The target is the UPF0231 protein YacL, or possibly one domain of it.

Target sequence: MDYEFLRDITGVVKVRMSMGHEVVGHWFNEEVKENLALLDEVEQAAHALKGSERSWQRAGHEYTLWMDGEEVMVRANQLEFAGDEMEEGMNYYDEESLSLCGVEDFLQVVAAYRNFVQQK

Starting binder sequence: SLAAFFRGIRKAIMRMLRELIAKAQRFGATPADKELRRFLERLLLIYVELEAQQQEKDDAEQARQNN

A model of the two together, with the target as the first chain:
């Protein structure tokens, strides 16, 4: 799972993930937005889940992060509305609605993002 | 134990769904392929939600037993 970070001209950090993991990048860009306290919460949850049968999730405004002791799923909240009527732009979210990765790979991205945000 | 066995089955189902979704995302180009991807994603979400509900029920049962 590959990733890159950049700051735009206004100083806003953006994350770009490799193909198949785009929604992970969207989660950083739309939910985290350099809020490192949110990442502390996610890392604490990941450590508490290690070796357990339990899962944990955090619903954001547009994306939900789910994980258990081994896996992370990031999904668009609108995916739950796939059964609802969508009159215009049907399926316009279909390529970027869900991404999956291992917890270890995800935590590596979290650590790298934290380091990037903290350097100025 | 039976608990460990069923835990293994659930993990295997989750992994299989993830692999199928990843293949459908990378190689599916037709409208039928996109429908299959959405079907698999909905199955995964249903399974995740059912496990979350079971976890909440177990937690509530534990709390009642402690009273």
């Amino acid at each position: 799972m590959d990733y890159e970070f950049l700051r735009d001209i206004t100083g806003v950090v953006k994350v770009r993930m490799s193909m198949g993991h785009e929604v992970v990048g969207h989660w950083f860009n739309e939910e985290v937005k350099e809020n490192l306290a949110l990442l502390d919460e996610v890392e604490q949850a990941a450590h508490a889940l290690k070796g357990s049968e339990r899962s944990w999730q955090r619903a954001g405004h547009e994306y939900t992060l789910w994980m258990d002791g081994e896996e992370v799923m990031v999904r668009a909240n609108q995916l739950e509305f796939a059964g609802d009527e969508m009159e215009e732009g049907m399926n316009y979210y279909d390529e970027e609605s869900l991404s999956l990765c291992g917890v270890e790979d995800f935590l590596q991205v979290v650590a790298a993002y934290r380091n990037f945000v903290q350097q100025k | 134990s039976l608990a460990a066995f069923f835990r293994g089955i659930r993990k295997a189902i989750m992994r299989m769904l993830r692999e199928l979704i990843a293949k459908a995302q990378r190689f599916g180009a037709t409208p039928a392929d996109k429908e299959l991807r959405r079907f698999l994603e909905r199955l995964l979400l249903i399974y995740v939600e059912l496990e979350a509900q079971q976890q909440e029920k177990d937690d509530a049962e534990q709390a009642r037993q402690n009273n």

All structures here are computed, and the effect of each swap is inferred from a predicted interface rather than measured.

The first design swaps the binder's Arg7 to Asn and Arg10 to Tyr in helix 1, and Gln55 to Met in helix 2. Arg7 forms a salt bridge with the target's Glu53, Arg10 has no steady partner, and Gln55 lies against the target's Arg54 while hydrogen bonding to the Ser55 backbone. What these swaps do, basically, is boost predicted binding by a wide margin, making this the best design so far. The binder shifts: Tyr10 settles on the target's Trp66, Met55 rests on Arg54 and Ser55, and Asn7 only grazes Glu53 and Asp68. The binder's Lys11 and Met14 also gain contacts around the target's Glu71. Better coverage of Trp66 may help, but no single swap can take the credit.

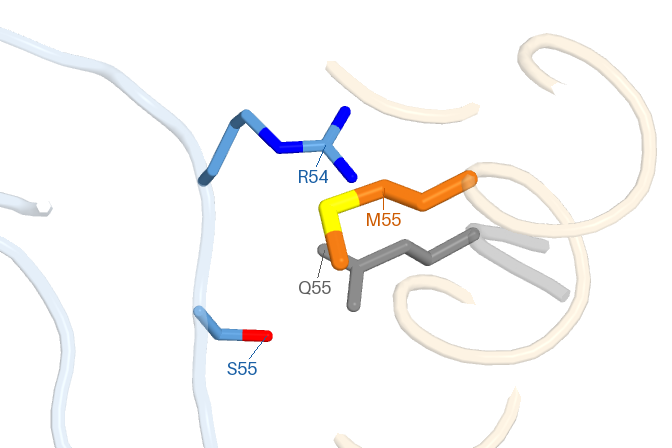
Gln55 to Met beside the target's Arg54 and Ser55, with the old side chain gray, the new one orange and target residues blue. These views use one predicted model apiece and draw its polar contacts as dashes; the text follows the consensus of the predictions, so the two can differ.

The next design swaps Lys11 to Arg, Arg38 to Leu and Val48 to Phe. Lys11 pairs with the target's acidic Asp68, Glu70 and Glu71, Arg38 hydrogen bonds to and leans on its Tyr93, and Val48 touches its Trp66. Swapped into the best design so far, these changes severely impair predicted binding and are dropped. No reliable complex emerges. Phenylalanine may be too bulky beside Trp66, and leucine cannot keep the hydrogen bond, though neither is tested alone.

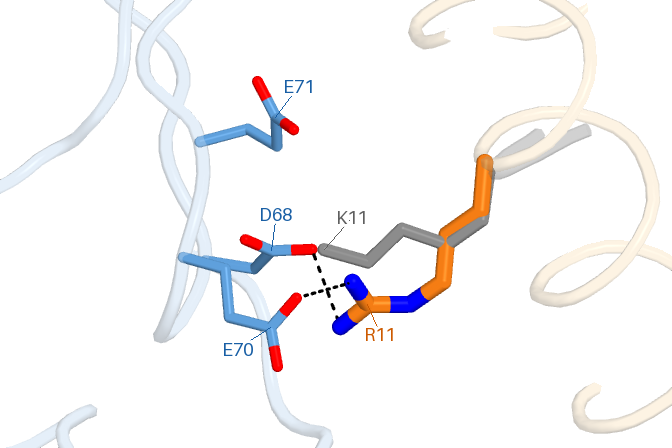
Lys11 to Arg, with the target's Asp68, Glu70 and Glu71.

Another design swaps Leu17 to Trp, Arg42 to Tyr and Glu49 to Ile. Leu17 sits against the target's Leu100, Arg42 has no lasting contact, and Glu49 brushes the target's Gln57. Here's the takeaway for this set: predicted binding deteriorates sharply, and none of it is kept. The binder can no longer be placed with confidence. One possibility is that tryptophan overfills the space that leucine occupies beside Leu100.

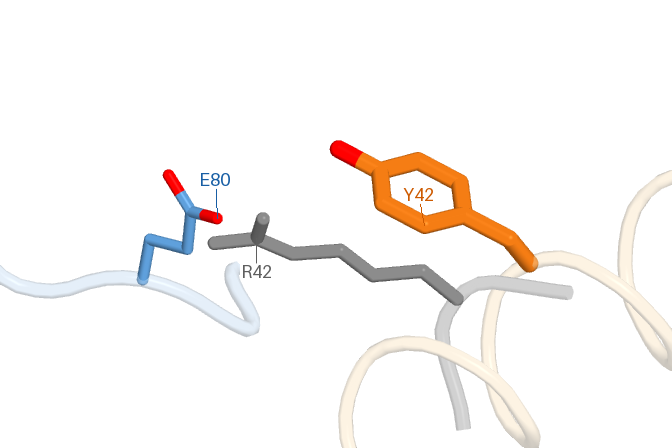
Arg42 to Tyr, laid onto the earlier pose, near the target's Glu80.

Tyr10 to Gln comes next, replacing the ring that rests on the target's Trp66. What this swap does, basically, is greatly reduce predicted binding, so Tyr10 stays. Gln10 finds no steady partner and the binder shifts. Its Lys11 loses the salt bridges to Asp68, Glu70 and Glu71, although its Arg15 picks up Glu70. This suggests that contact between position 10 and Trp66 helps hold helix 1 in place.

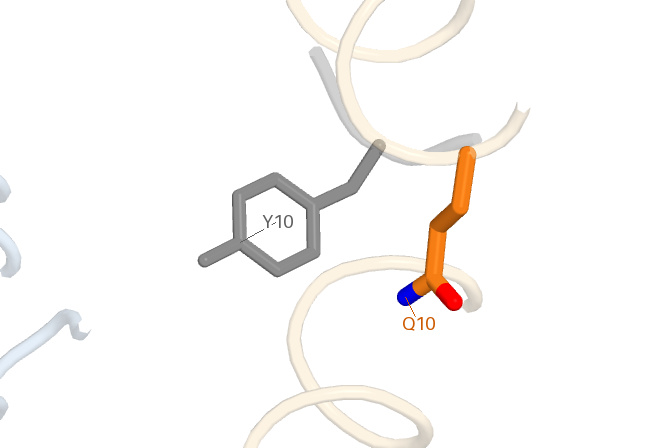
Tyr10 to Gln, with the old binder laid onto the new pose and no target residue close enough to draw.

The following design swaps Gln25 to Phe, Leu45 to Met and Asp59 to Trp. Gln25 touches the target's Met19 and hydrogen bonds to its backbone, Leu45 nestles against the target's Met73, Arg75 and Leu79, and Asp59 forms a salt bridge with its Arg54. In the best design so far, these changes badly impair predicted binding and are discarded. The model finds no dependable arrangement. Aromatic rings cannot reproduce the polar pairings at 25 and 59, which may explain the loss.

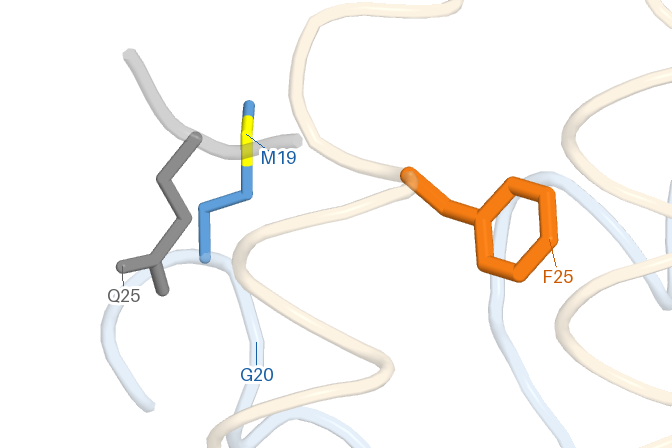
Gln25 to Phe, laid onto the earlier pose, with the target's Met19 and Gly20.

Next come Tyr10 to Phe, Arg18 to Leu and Arg37 to Trp. Tyr10 covers the target's Trp66, while Arg18 and Arg37 form salt bridges with its Glu71 and Glu96, respectively. The takeaway here is that predicted binding deteriorates steeply, and the swaps are set aside. The pose is too uncertain to read. Phenylalanine retains a ring, so removing positive charges that face an acidic surface seems the likelier cause.

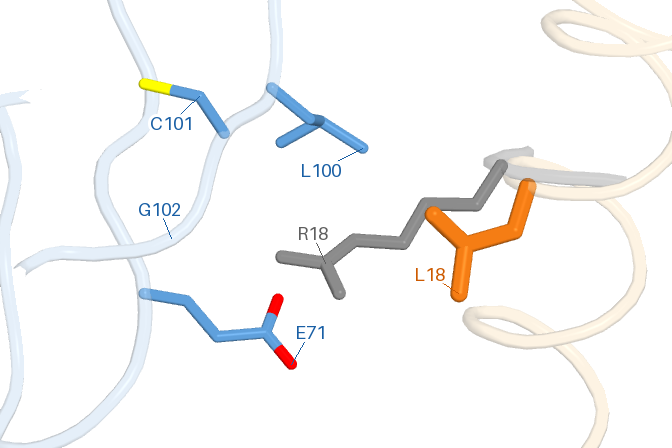
Arg18 to Leu, laid onto the earlier pose, with the target's Glu71, Leu100, Cys101 and Gly102.

The next design swaps Asn7 to Arg, Glu49 to Asp and Met55 to Gln. Asn7 skims the target's Glu53 and Asp68, Glu49 skims its Gln57, and Met55 lies on its Arg54 and Ser55. What the combination does, basically, is reduce predicted binding, so it is not adopted. Gln55 regains its backbone hydrogen bond and Asp49 has no steady contact. Arg7 hydrogen bonds to the Glu53 backbone but sits near the like-charged Arg54. The binder shifts and Tyr10 comes off Trp66, which may outweigh the new bonds.

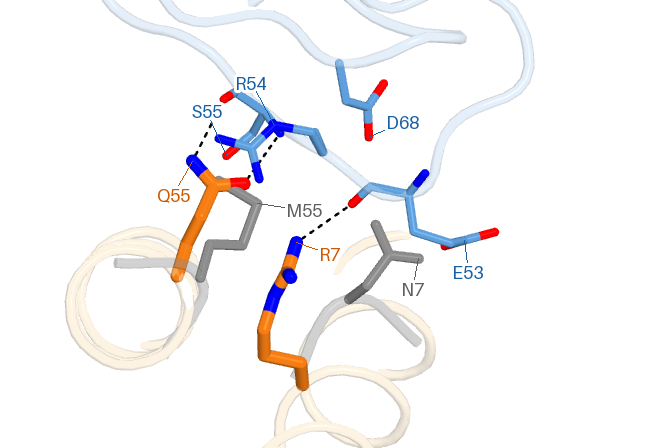
Met55 to Gln and Asn7 to Arg, with the target's Glu53, Arg54, Ser55 and Asp68.

Ala4 to Val enlarges a helix 1 residue that only just reaches the target's Glu53. Swapped into the best design so far, it does not appreciably alter predicted binding, and Ala4 stays. Val4 makes fuller contact with Glu53, while the binder's Lys11 loses its salt bridge to Glu71. A little more nonpolar surface against a charged loop residue probably offers little.

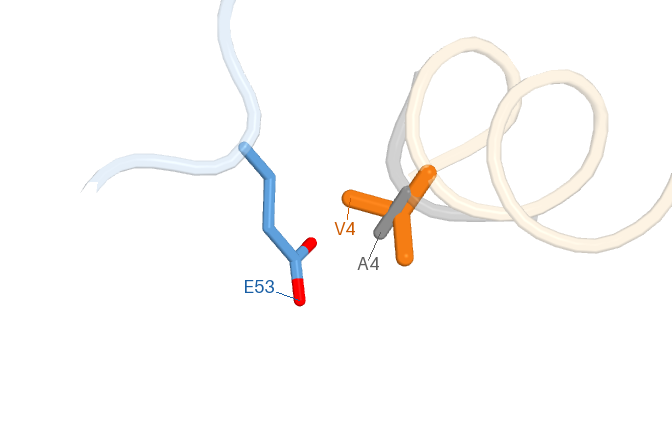
Ala4 to Val, with the target's Glu53.

Another design swaps Arg38 to Ser, Leu45 to Phe and Glu51 to Thr, all in helix 2. Arg38 hydrogen bonds to the target's Tyr93, Glu51 hydrogen bonds to its Ser55, and Leu45 fits against its Met73, Arg75 and Leu79. Here's the takeaway for these swaps: predicted binding falls a long way, and they are left behind. No trustworthy pose remains. The shorter polar residues may not reach their partners, and phenylalanine may crowd the leucine's site.

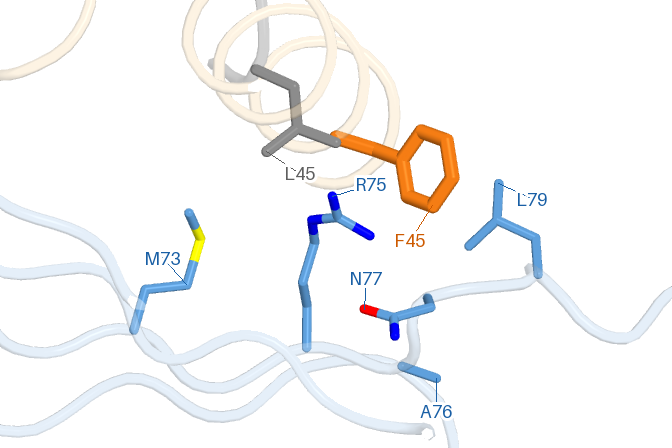
Leu45 to Phe, with the target's Met73, Arg75, Ala76, Asn77 and Leu79.

The following design swaps Tyr10 to Phe, Arg18 to Glu and Arg42 to Lys. Tyr10 rests on the target's Trp66, Arg18 pairs with its Glu71, and Arg42 has no regular partner. What these swaps do, basically, is cut predicted binding heavily, so they are not kept. Phe10 still touches Trp66 and Lys42 stays free. Glu18 contacts the target's Leu100 but puts a negative charge beside Glu71, and the binder's Leu45 loses the target's Met73. Charge repulsion is the most plausible cause, although it is not isolated.

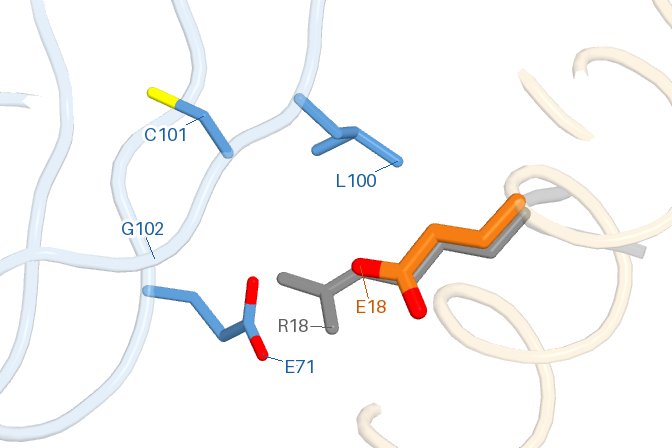
Arg18 to Glu, with the target's Glu71, Leu100, Cys101 and Gly102.

Met55 to Gln is now made on its own, where methionine lies along the target's Arg54 and Ser55. This change boosts predicted binding and gives a new best design so far. Gln55 keeps the Arg54 contact and hydrogen bonds to the Ser55 backbone, which methionine's side chain cannot do. That bond probably explains the gain, which comes even though Lys11 again lets go of Glu71. It also suggests that the first design improved despite Met55, and that the earlier loss involving Gln55 came from the accompanying swaps.

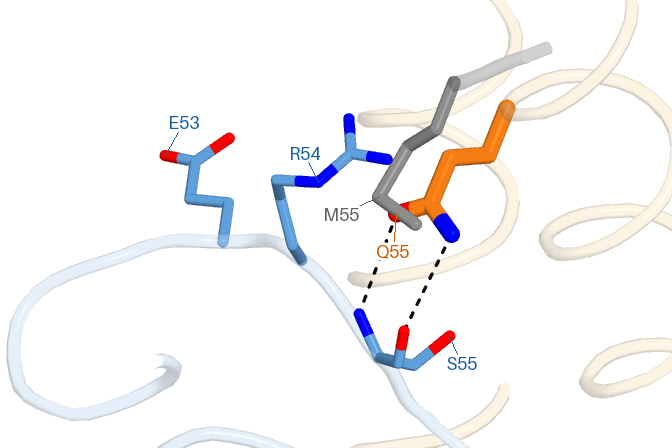
Met55 to Gln, with the target's Glu53, Arg54 and Ser55.

Next are Gln25 to Ala, Arg38 to Tyr and Leu44 to His. Gln25 holds the backbone of the target's Met19, Arg38 now leans on its Tyr92, and Leu44 touches its Met73. The takeaway for this trio is that predicted binding deteriorates greatly, and it is dropped. The binder has no convincing placement. Alanine gives up a hydrogen bond and histidine brings polarity to a greasy contact, and either could be responsible.

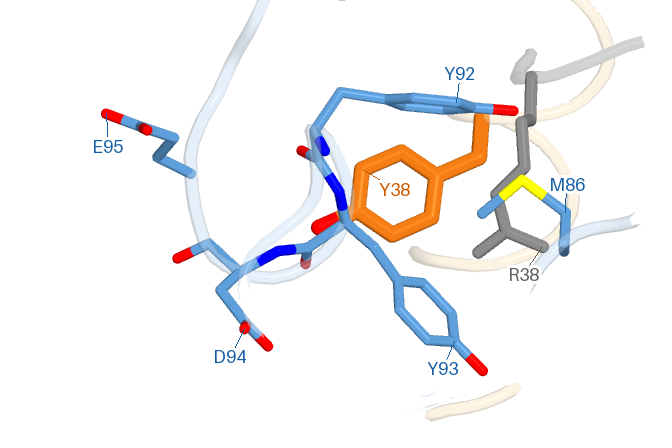
Arg38 to Tyr, laid onto the earlier pose, with the target's Met86, Tyr92, Tyr93, Asp94 and Glu95.

The next design swaps Tyr10 to Arg, Ile21 to Val and Gln25 to Lys, all in helix 1. Tyr10 sits on the target's Trp66, Ile21 grazes its Gly20, and Gln25 touches and hydrogen bonds to its Met19. What these swaps do, basically, is boost predicted binding, and all are carried forward. Arg10 lies on Trp66 and adds a salt bridge to the target's Asp68, while Val21 and Lys25 keep their predecessors' contacts. The binder's Lys11 moves from Asp68 and Glu70 to Glu53. Arginine's flat, charged tip suits an aromatic ring beside an acid. However, Arg10 made no steady contact in the starting design, so its value seems to depend on the surrounding sequence and pose.

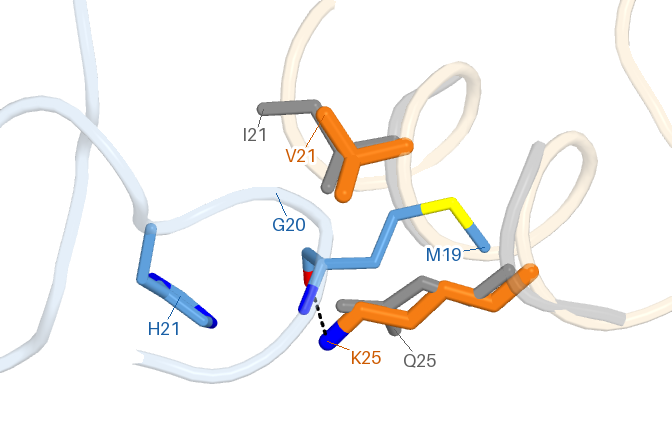
Gln25 to Lys and Ile21 to Val, with the target's Met19, Gly20 and His21.

Met14 to Asn changes a helix 1 residue that spans Trp66, Glu71 and Leu100 on the target's strands. Swapped into the best design so far, it strongly impairs predicted binding, so Met14 stays. Asn14 reaches only Leu100, and a new contact between the binder's Lys34 and the target's Tyr92 does not compensate. Asparagine is probably too short and polar to fill this site.

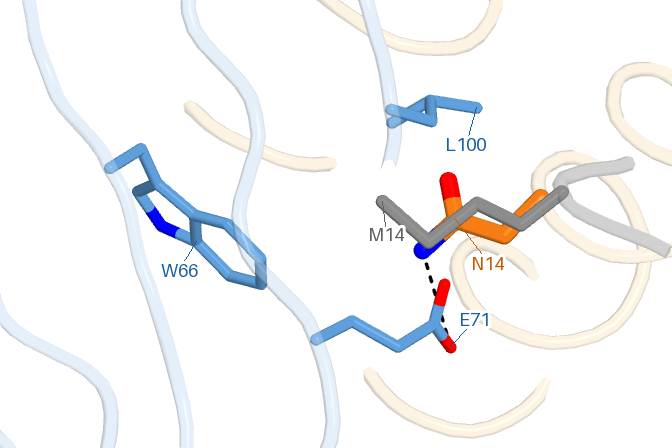
Met14 to Asn, with the target's Trp66, Glu71 and Leu100.

Another design swaps Asn7 to Arg, Phe27 to His and Glu41 to Ala. Asn7 now hydrogen bonds to the target's Glu53, Phe27 has no steady contact, and Glu41 touches the target's Leu98 while sitting close to its like-charged Glu96. Here's the takeaway for this group: predicted binding improves, making it the best design so far. Arg7 lies along Glu53 with a salt bridge and a backbone hydrogen bond, His27 stays clear of the target, and Ala41 lightly touches Leu79 and Leu98. The new charge pair and the relief of repulsion could both contribute. Arg7 was also in an earlier losing design, where it sat near Arg54 and formed no salt bridge.

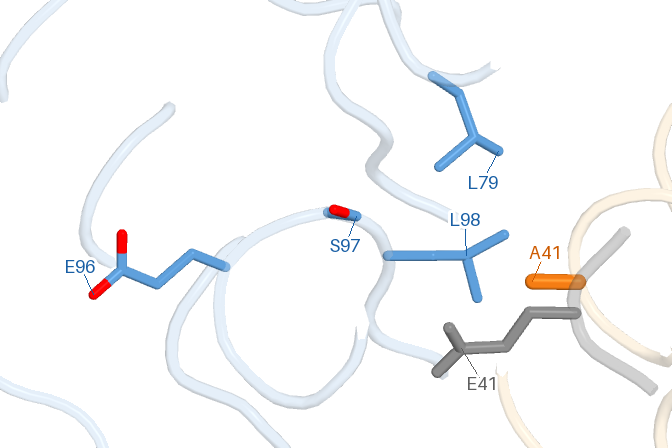
Glu41 to Ala, with the target's Leu79, Glu96, Ser97 and Leu98.

The following design swaps Val48 to Met, Ala63 to Lys and Asn67 to Gln. Val48 touches the target's Trp66, while the other residues, near the binder's C-terminus, have no steady partners. What these swaps do, basically, is leave predicted binding about as it was, and they are not adopted. Lys63 and Gln67 remain free. Met48 reaches both Trp66 and Met73, but the binder's Leu44 loses Met73 and Leu98, so one contact seems to be traded for another.

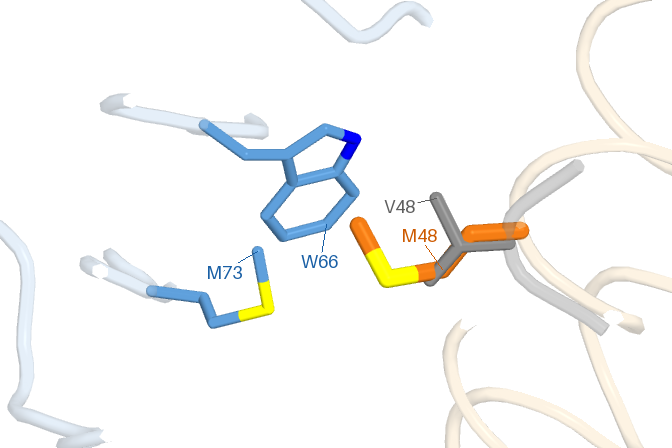
Val48 to Met, with the target's Trp66 and Met73.

Arg18 to Tyr replaces a side chain that lies across the target's Glu71 and Leu100 and forms a salt bridge with Glu71. In the best design so far, this swap makes little difference to predicted binding, and Arg18 stays. Tyr18 touches the same residues plus Cys101, hydrogen bonding to Glu71 and the Cys101 backbone. These bonds appear to make up for the salt bridge, so a positive charge here looks optional.

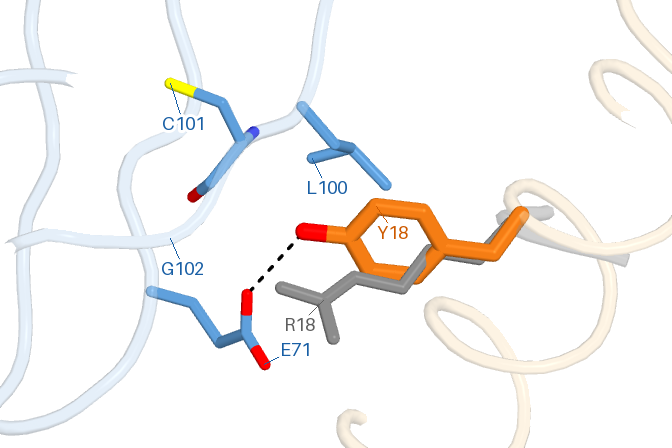
Arg18 to Tyr, with the target's Glu71, Leu100, Cys101 and Gly102.

The best design overall is the one that brought in Arg7, His27 and Ala41. Its modelled interface is confident, and it is predicted to bind far better than the start. Because every swap from the first design is eventually reversed, it differs from the start only at Val21, Lys25, His27 and Ala41.

Final binder sequence: SLAAFFRGIRKAIMRMLRELVAKAKRHGATPADKELRRFLARLLLIYVELEAQQQEKDDAEQARQNN

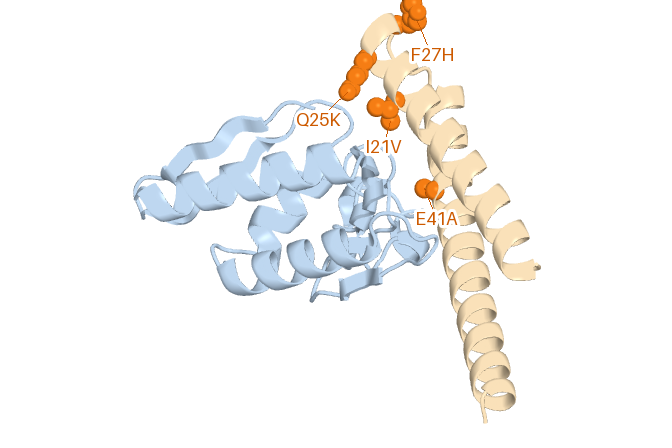
The final complex, with the target pale blue, the binder pale orange and side chains that differ from the start as orange spheres.

The predictions favor a binder that covers the target's Trp66, Met73, Leu79, Leu98 and Leu100 with medium-sized nonpolar side chains: Met14 and Leu17 from helix 1, and Leu44, Leu45 and Val48 from helix 2. Position 10 does best when it reaches Trp66, as tyrosine does and as arginine can while also pairing with Asp68.

Around this core, they favor positive binder residues at 7 and 11 for the target's Glu53, and arginine or tyrosine at 18 to bond with its Glu71. Lysine or glutamine at 25 can hold the target's Met19 backbone, while Gln55 and Asp59 suit its loop around Arg54. A small, uncharged residue at 41 fits near the target's Glu96.

The clearest things to avoid, each tested alone, are asparagine at 14, glutamine at 10 and methionine at 55. Evidence from combined swaps is less certain, but it argues against acids facing Glu71 or Glu96, aromatic residues at 17, 45 or 48, and replacing Arg38.